Engineer: How does an antibody grip a surface where nonpolar side chains sit among glutamates, so that covering the greasy parts risks stripping water from a charge? That is the problem posed by this cupin domain-containing (S)-ureidoglycine aminohydrolase protein from Xanthobacter.

The target sequence is: MMPMRHRIREAAMTVRSIRFDPRPAVEAASSTTVHEWYQDRTGAFSAGFWASHPCEIAVTYEEDEFCVLIEGTVELTDASGHTETYEAGASFLIPSGFTGTWKSVTAVRKFYVVHLPKAPAAQTSTG

The starting antibody Fv is: VH: QVQLLESGAELARPGASVKLSCKASGYLFTFFKMQWVRQRPGQGLEWIGAIIPRAEYTRYSQKFKGKATLTADTSSSTASMQLSSLASEDSAVYYCARLFQGLDYWGQGTSVTVSS VL: DIQMTQSPSSLSASLGGKVTITCKANQDIIKFLAWYQHKPGKGPRLLIYYASKLFSGISSRFSGSGSGRDYSFSISNLEPEDAATYYCLQYLKSPLTFGGGTKLEIK

Predicted complex (target, then binder):
Amino acid sequence: MMPMRHRIREAAMTVRSIRFDPRPAVEAASSTTVHEWYQDRTGAFSAGFWASHPCEIAVTYEEDEFCVLIEGTVELTDASGHTETYEAGASFLIPSGFTGTWKSVTAVRKFYVVHLPKAPAAQTSTG
Amino acid sequence: QVQLLESGAELARPGASVKLSCKASGYLFTFFKMQWVRQRPGQGLEWIGAIIPRAEYTRYSQKFKGKATLTADTSSSTASMQLSSLASEDSAVYYCARLFQGLDYWGQGTSVTVSS
Amino acid sequence: DIQMTQSPSSLSASLGGKVTITCKANQDIIKFLAWYQHKPGKGPRLLIYYASKLFSGISSRFSGSGSGRDYSFSISNLEPEDAATYYCLQYLKSPLTFGGGTKLEIK
Repeated sequence: MMPMRHRIREAAMTVRSIRFDPRPAVEAASSTTVHEWYQDRTGAFSAGFWASHPCEIAVTYEEDEFCVLIEGTVELTDASGHTETYEAGASFLIPSGFTGTWKSVTAVRKFYVVHLPKAPAAQTSTG
Repeated sequence: QVQLLESGAELARPGASVKLSCKASGYLFTFFKMQWVRQRPGQGLEWIGAIIPRAEYTRYSQKFKGKATLTADTSSSTASMQLSSLASEDSAVYYCARLFQGLDYWGQGTSVTVSS
Repeated sequence: DIQMTQSPSSLSASLGGKVTITCKANQDIIKFLAWYQHKPGKGPRLLIYYASKLFSGISSRFSGSGSGRDYSFSISNLEPEDAATYYCLQYLKSPLTFGGGTKLEIK
């Protein structure tokens, strides 16, 4: 942590790589645990680690999400009812616009990277 | 403990604007979508819209486009909704709620009364 | 948009009894249906999610079932504090949509 007297100048600060811990445990009192290790200045890009107990979640993805499954089994079911199953070690991407379900068949741990496509910054003509 | 604490009751004149707030605690605010729901007197629950706090990415019910504006301040873990051009039909109780497995945690509600 | 039809709109029932409330979606919501209790002056309370799973801390007197488009919710061994309005919610996709509500009175 930088000393208080250097916070504004930041001449000694260096942009550095960020280490993620791939093994944070799910907290006993929670159905999920998330450790977001990086978020860019805009909030549109972030990366971290997520874990859950077995669960089934309805999802509608506004973002693209790249996943590396560290532990467990996931079933992703799309709007047509097609299901893909991913096991530990799998890499997969959930593209923006995906609607369906995420099922953690077992306890799950994953590394994630998300990119949220730019929201319409200007008010659109459509109401 | 997950908690959503909403701002206090609002009394406003027609044509005015109000800004309602919802302070989250007990979870990572930026990771979950926040939803807004209203209930007019004698009516059921009605979805207004949603926000992804980390980027203020929003979705609105068609009925509330131009009426509601959702924002979030990640540094204070606070979601906000501005209601503009208030009319008597905007008098209602307004709730924030977190989306995960359904709307699992809700605020206590903020009453908005629009009177001339 | 997914429309939810909840019935009945109101109920009266006796202490210790059982009531059943239904919600029907106009399309398959694959069990992404929740049930809420709402009392005046308080925020809604989640009772059941994913059609049949009890939320943490909720009494097993509450139950839910169903699949596809048709869902049911029941309260057994009715207690005075069960007097409230109950809502279903589909949360498969936006816009999120509620049933019209059921006002339960305990006699």

Analyst: Every structure and binding change here is a computed prediction, with nothing measured. Numbering runs sequentially along each chain. At the outset, heavy-chain CDR-H1 lies on the target's Val34, Trp50 and Tyr112, CDR-H2 meets its glutamates and Leu116, and CDR-H3 joins the light-chain loops around its Glu56, Ile57 and Ala58.

Engineer: Does heavy-chain L28M/F100L improve binding, or is it a liability?

Analyst: It's a predicted liability. In the starting design, heavy-chain Leu28 rests on target Val34, and Phe100 lies against target Thr32 and Ile57. The variant has no reliable modelled pose, so its contacts can't explain the loss or single out either substitution.

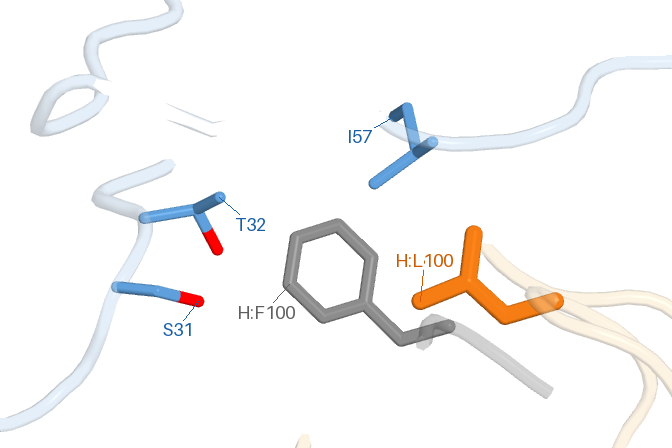
Heavy-chain F100L near target Thr32 and Ile57, with the old side chain gray, the new one orange and target residues blue, as in all the close-ups. Here and below, any dashes link polar atoms that lie close in one sampled model; the text counts only contacts that most of the models share.

Engineer: What's the effect of light-chain Y50L?

Analyst: Positive, by prediction. Tyr50 in CDR-L2 touches and hydrogen-bonds to target Glu56. Leucine gives up that bond but nestles against Glu56, Ile57 and Ala58, while heavy-chain Arg54 gains contact with target Gln39. A closer nonpolar fit along the strand seems to outweigh an exposed hydrogen bond. This becomes the running best.

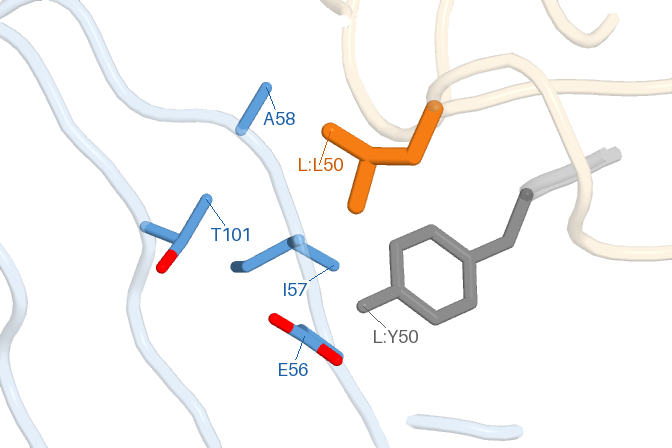
Light-chain Y50L beside target Glu56, Ile57 and Ala58.

Engineer: Would you label heavy-chain F31L/Y57F beneficial, detrimental, or neutral?

Analyst: Detrimental, in the model. Phe31 in CDR-H1 spans target Val34, Trp50 and Tyr112, whereas leucine reaches only Val34. In CDR-H2, Phe57 keeps tyrosine's contact with target Leu116 and adds Glu62 and Pro120. Heavy-chain Arg54 trades target Gln39 for a hydrogen bond to Ser46. Uncovering the target's aromatic rings is the likelier cost, though neither substitution is isolated.

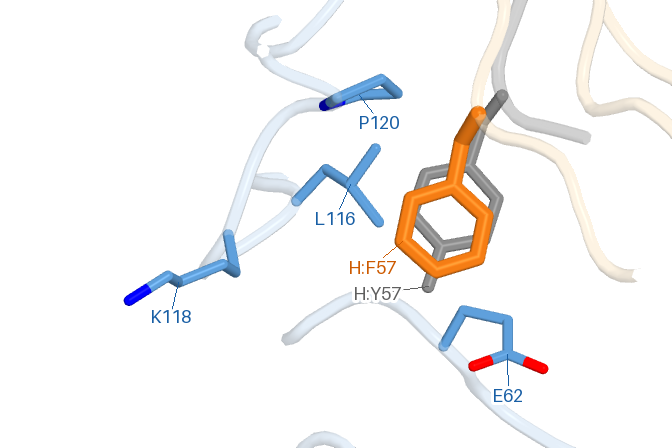
Heavy-chain Y57F near target Glu62, Leu116 and Pro120.

Engineer: Is heavy-chain Y57Q with light-chain Y50L's position changed again, L50H, a stronger or weaker binder than the running best?

Analyst: Much weaker, the prediction says. Polar side chains replace heavy-chain Tyr57, which covers target Leu116, and light-chain Leu50, which covers the strand around target Ile57. Losing both nonpolar contacts could be costly, but no dependable pose emerges to support that reading.

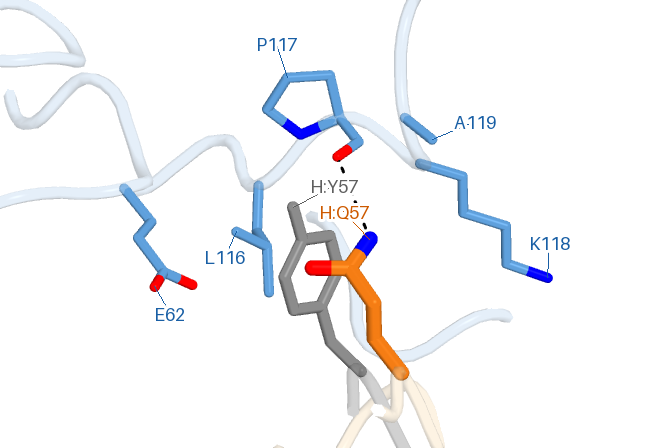
Heavy-chain Y57Q near target Glu62, Leu116 and Ala119.

Engineer: Does heavy-chain L28F/T30R help binding or hurt it?

Analyst: It's predicted to help. Both positions are in CDR-H1. Phe28 extends leucine's contact with target Val34 to Pro3 and Glu36. Thr30 only grazes target Glu36 and Gln39, whereas the longer, positive Arg30 forms a salt bridge with the first and a hydrogen bond with the second. Heavy-chain Arg54 lets go of target Gln39 and Gly43. The substitutions share the credit, and both are carried forward.

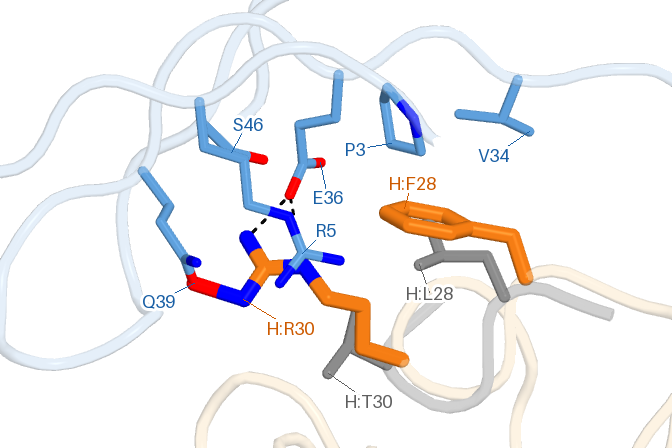
Heavy-chain L28F/T30R beside target Pro3, Val34, Glu36 and Gln39.

Engineer: What does heavy-chain F28I/F100M do to binding?

Analyst: The predicted effect is negative. Ile28 retains only target Val34, and Met100 in CDR-H3 merely brushes Thr32, Ile57 and Ala58. Heavy-chain Phe31 picks up target Glu36, and light-chain Leu92 picks up Thr99, apparently without compensating. A flexible methionine may cover this strand surface less well than a flat ring, but position 28 could also contribute.

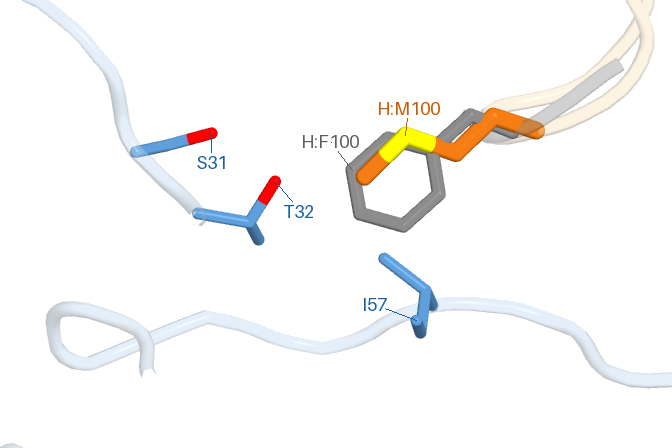
Heavy-chain F100M near target Ser31, Thr32 and Ile57.

Engineer: Choose a label for light-chain F32V: beneficial, detrimental, or neutral.

Analyst: Neutral, as computed. Phe32 in CDR-L1 touches target Ala58, Thr99 and Gly100, while valine keeps just Ala58. Light-chain Leu50 loses Ala58, but Leu92 takes up Thr99, which may offset the smaller side chain. The running best keeps phenylalanine.

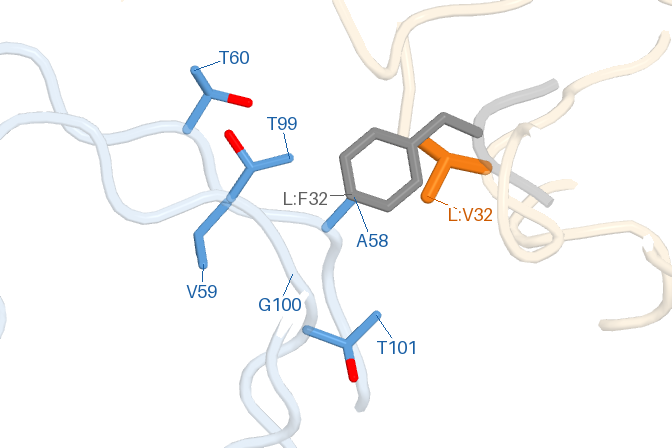
Light-chain F32V near target Ala58, Thr99 and Gly100.

Engineer: Is the heavy-chain R30T/F100G variant stronger or weaker than the running best?

Analyst: It's predicted to be weaker. Thr30 gives up arginine's bonds to target Glu36 and Gln39. Gly100, with no side chain, leaves target Thr32 and Ile57 and scarcely reaches Ala58. Neighbouring heavy-chain Gln101 settles against Ile57, but that seems a poor replacement for a ring. Either loss could matter.

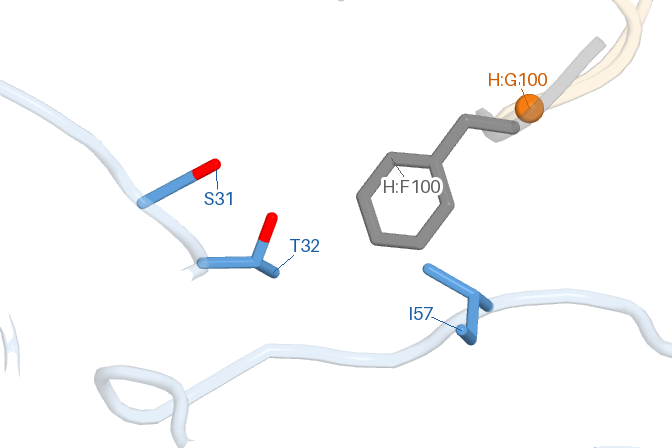
Heavy-chain F100G near target Ser31, Thr32 and Ile57.

Engineer: Is heavy-chain F31W/Q101M an improvement or a liability?

Analyst: An improvement, according to the model. Trp31 meets the same target residues as phenylalanine, Val34, Trp50 and Tyr112, and its larger ring may cover them more fully. In CDR-H3, polar Gln101 hardly touches target Ile57, whereas nonpolar methionine packs against it. Both changes plausibly bury more hydrophobic surface, and the pair enters the running best.

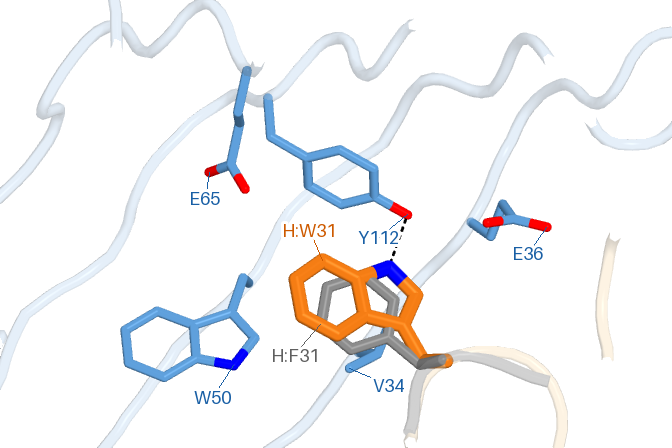
Heavy-chain F31W beside target Val34, Trp50 and Tyr112.

Engineer: What's the verdict on heavy-chain R54N with light-chain Y49H?

Analyst: Negative, as predicted binding goes. Arg54 in CDR-H2, initially paired with target Glu36, now forms its salt bridge with Glu63. Uncharged asparagine instead hydrogen-bonds to target Gln39 and touches Gly43. Light-chain framework position 49 only skims target Glu56 with either side chain. Nearby, light-chain Leu50 gains target Thr101 and Lys53 loses packing on Glu56, while heavy-chain Ala55 leaves Gly43. The lost charge pair is a plausible cause, though not an isolated one.

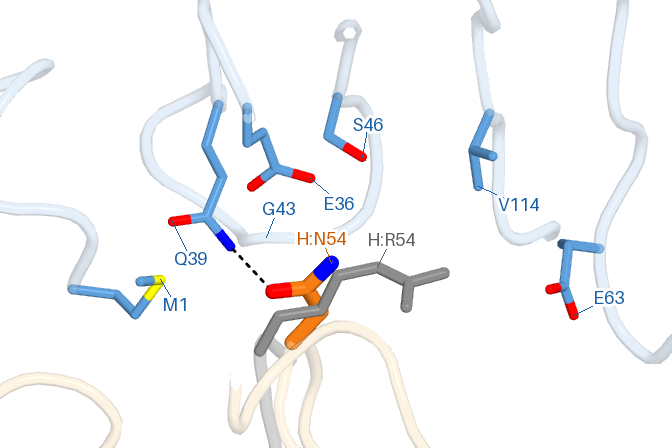
Heavy-chain R54N near target Gln39, Gly43 and Glu63.

Engineer: Is heavy-chain F28T/R30T beneficial, detrimental, or neutral?

Analyst: It's modelled as neutral. Thr28 still touches target Val34 and Glu36. Thr30 replaces the salt bridge to Glu36 with a hydrogen bond and releases Gln39. Heavy-chain Arg54 then contacts Gln39 and hydrogen-bonds to the backbone of target Gly43, perhaps making up the difference. So neither Phe28 nor Arg30 looks indispensable, though the running best keeps both.

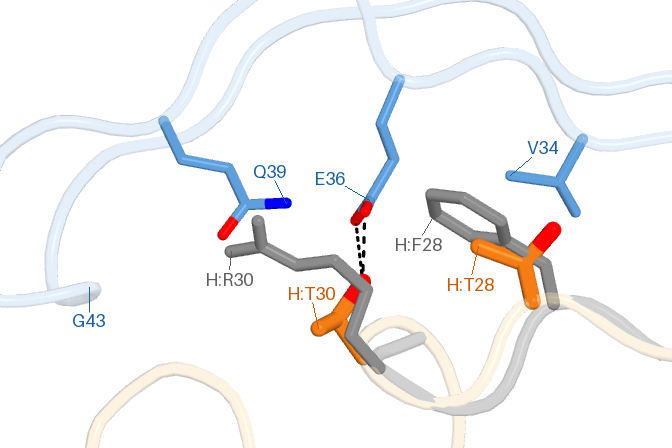
Heavy-chain F28T/R30T near target Val34, Glu36, Gln39 and Gly43.

Engineer: Does heavy-chain I52L/F100V bind more strongly or more weakly than the running best?

Analyst: More weakly, by prediction. Ile52 in CDR-H2 rests on target Glu62, but leucine only grazes Glu63. Val100 loses target Thr32 and makes glancing contact with Ile57 and Ala58. Heavy-chain Phe32 gains target Val34, yet Lys33 loses its hydrogen bond to the Thr60 backbone, and Ala55 leaves Gly43. The disturbance seems to spread beyond the substituted positions.

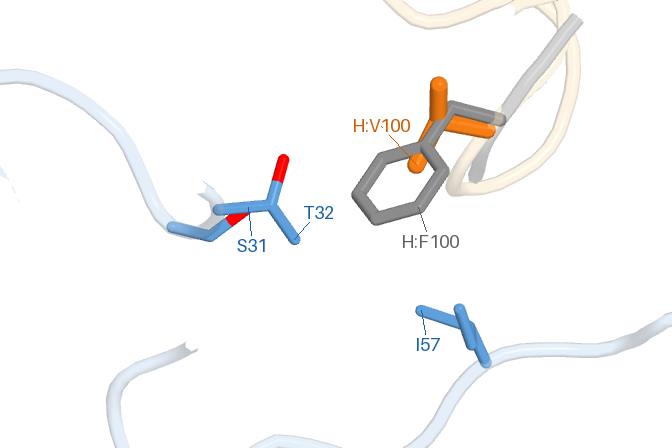
Heavy-chain F100V near target Ser31, Thr32 and Ile57.

Engineer: Does heavy-chain R30Y improve binding, or is it a liability?

Analyst: The model makes it a liability. Tyrosine lies against target Glu36 without arginine's salt bridge or its hydrogen bond to Gln39. Threonine is tolerated here in the variant where it hydrogen-bonds to Glu36, so the trouble may be covering a carboxylate without giving it a polar partner.

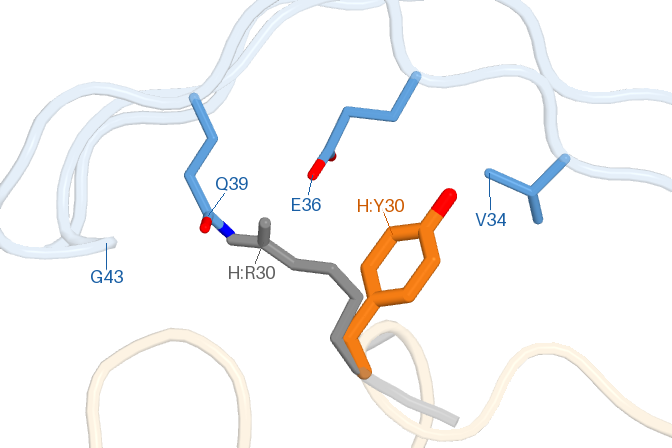
Heavy-chain R30Y beside target Glu36 and Gln39.

Engineer: And the effect of heavy-chain A55K?

Analyst: Negative, in the prediction. Ala55 in CDR-H2 sits against Gly43 in a target loop. Lysine reaches Ala44 and Leu116 instead and finds no salt bridge. Even on a glutamate-rich site, a positive charge probably costs something when it lands among nonpolar groups.

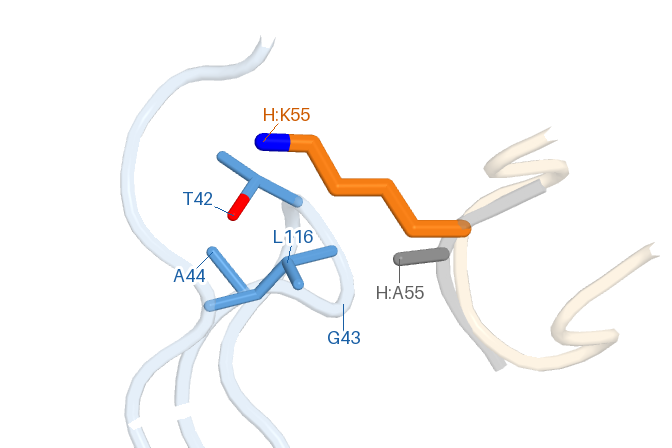
Heavy-chain A55K near target Gly43, Ala44 and Leu116.

Engineer: Which label fits light-chain Y49H/L50F: beneficial, detrimental, or neutral?

Analyst: Detrimental, as modelled. His49, like tyrosine, stays at the fringe of target Glu56. Phe50 keeps Glu56 and Ala58 but exchanges Ile57 for Thr101. Light-chain Phe32 gains target Val59, while heavy-chain Met101 loses Ile57 and Tyr57 loses Glu62. A ring may fit here less well than leucine, as with the original tyrosine, although His49 could share the blame.

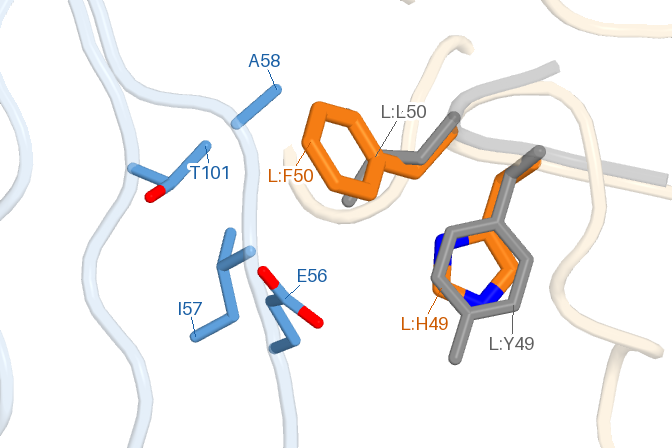
Light-chain Y49H/L50F near target Glu56, Ile57, Ala58 and Thr101.

Engineer: Which design comes out best overall?

Analyst: The one carrying heavy-chain L28F/T30R/F31W/Q101M and light-chain Y50L. It's predicted to bind far better than the starting design, with moderate confidence in its modelled interface.

Its sequence is: VH: QVQLLESGAELARPGASVKLSCKASGYFFRWFKMQWVRQRPGQGLEWIGAIIPRAEYTRYSQKFKGKATLTADTSSSTASMQLSSLASEDSAVYYCARLFMGLDYWGQGTSVTVSS VL: DIQMTQSPSSLSASLGGKVTITCKANQDIIKFLAWYQHKPGKGPRLLIYLASKLFSGISSRFSGSGSGRDYSFSISNLEPEDAATYYCLQYLKSPLTFGGGTKLEIK

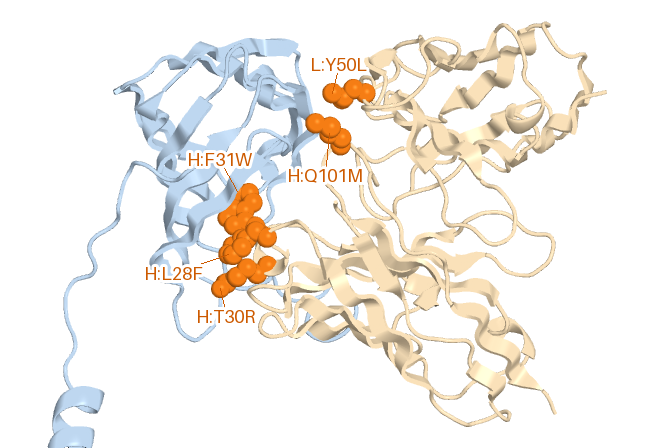
The whole final complex, with the target pale blue, the binder pale orange and the side chains that differ from the start as orange spheres.

Engineer: So what does this target want from a binder?

Analyst: The predictions favor nonpolar cover in two places. The target's Val34, Trp50 and Tyr112 suit a large aromatic at heavy-chain 31. Its Ile57 suits leucine at light-chain 50, with heavy-chain Phe100 and Met101 alongside. Every variant replacing Phe100 fares worse, though each carries another substitution.

Around those patches, the predictions favor polar partners: heavy-chain Arg30 for target Glu36 and Gln39, Arg54 for Glu63, Lys33 and Arg59 for Glu62, and light-chain Lys53 for Glu56. Heavy-chain Ile52 and Tyr57 add packing around target Glu62 and Leu116. Heavy-chain 28 and light-chain 32 can tolerate smaller side chains.

They argue against tyrosine at heavy-chain 30, lysine in place of the small heavy-chain Ala55 and, less certainly, rings at light-chain 50 or smaller side chains over either nonpolar patch.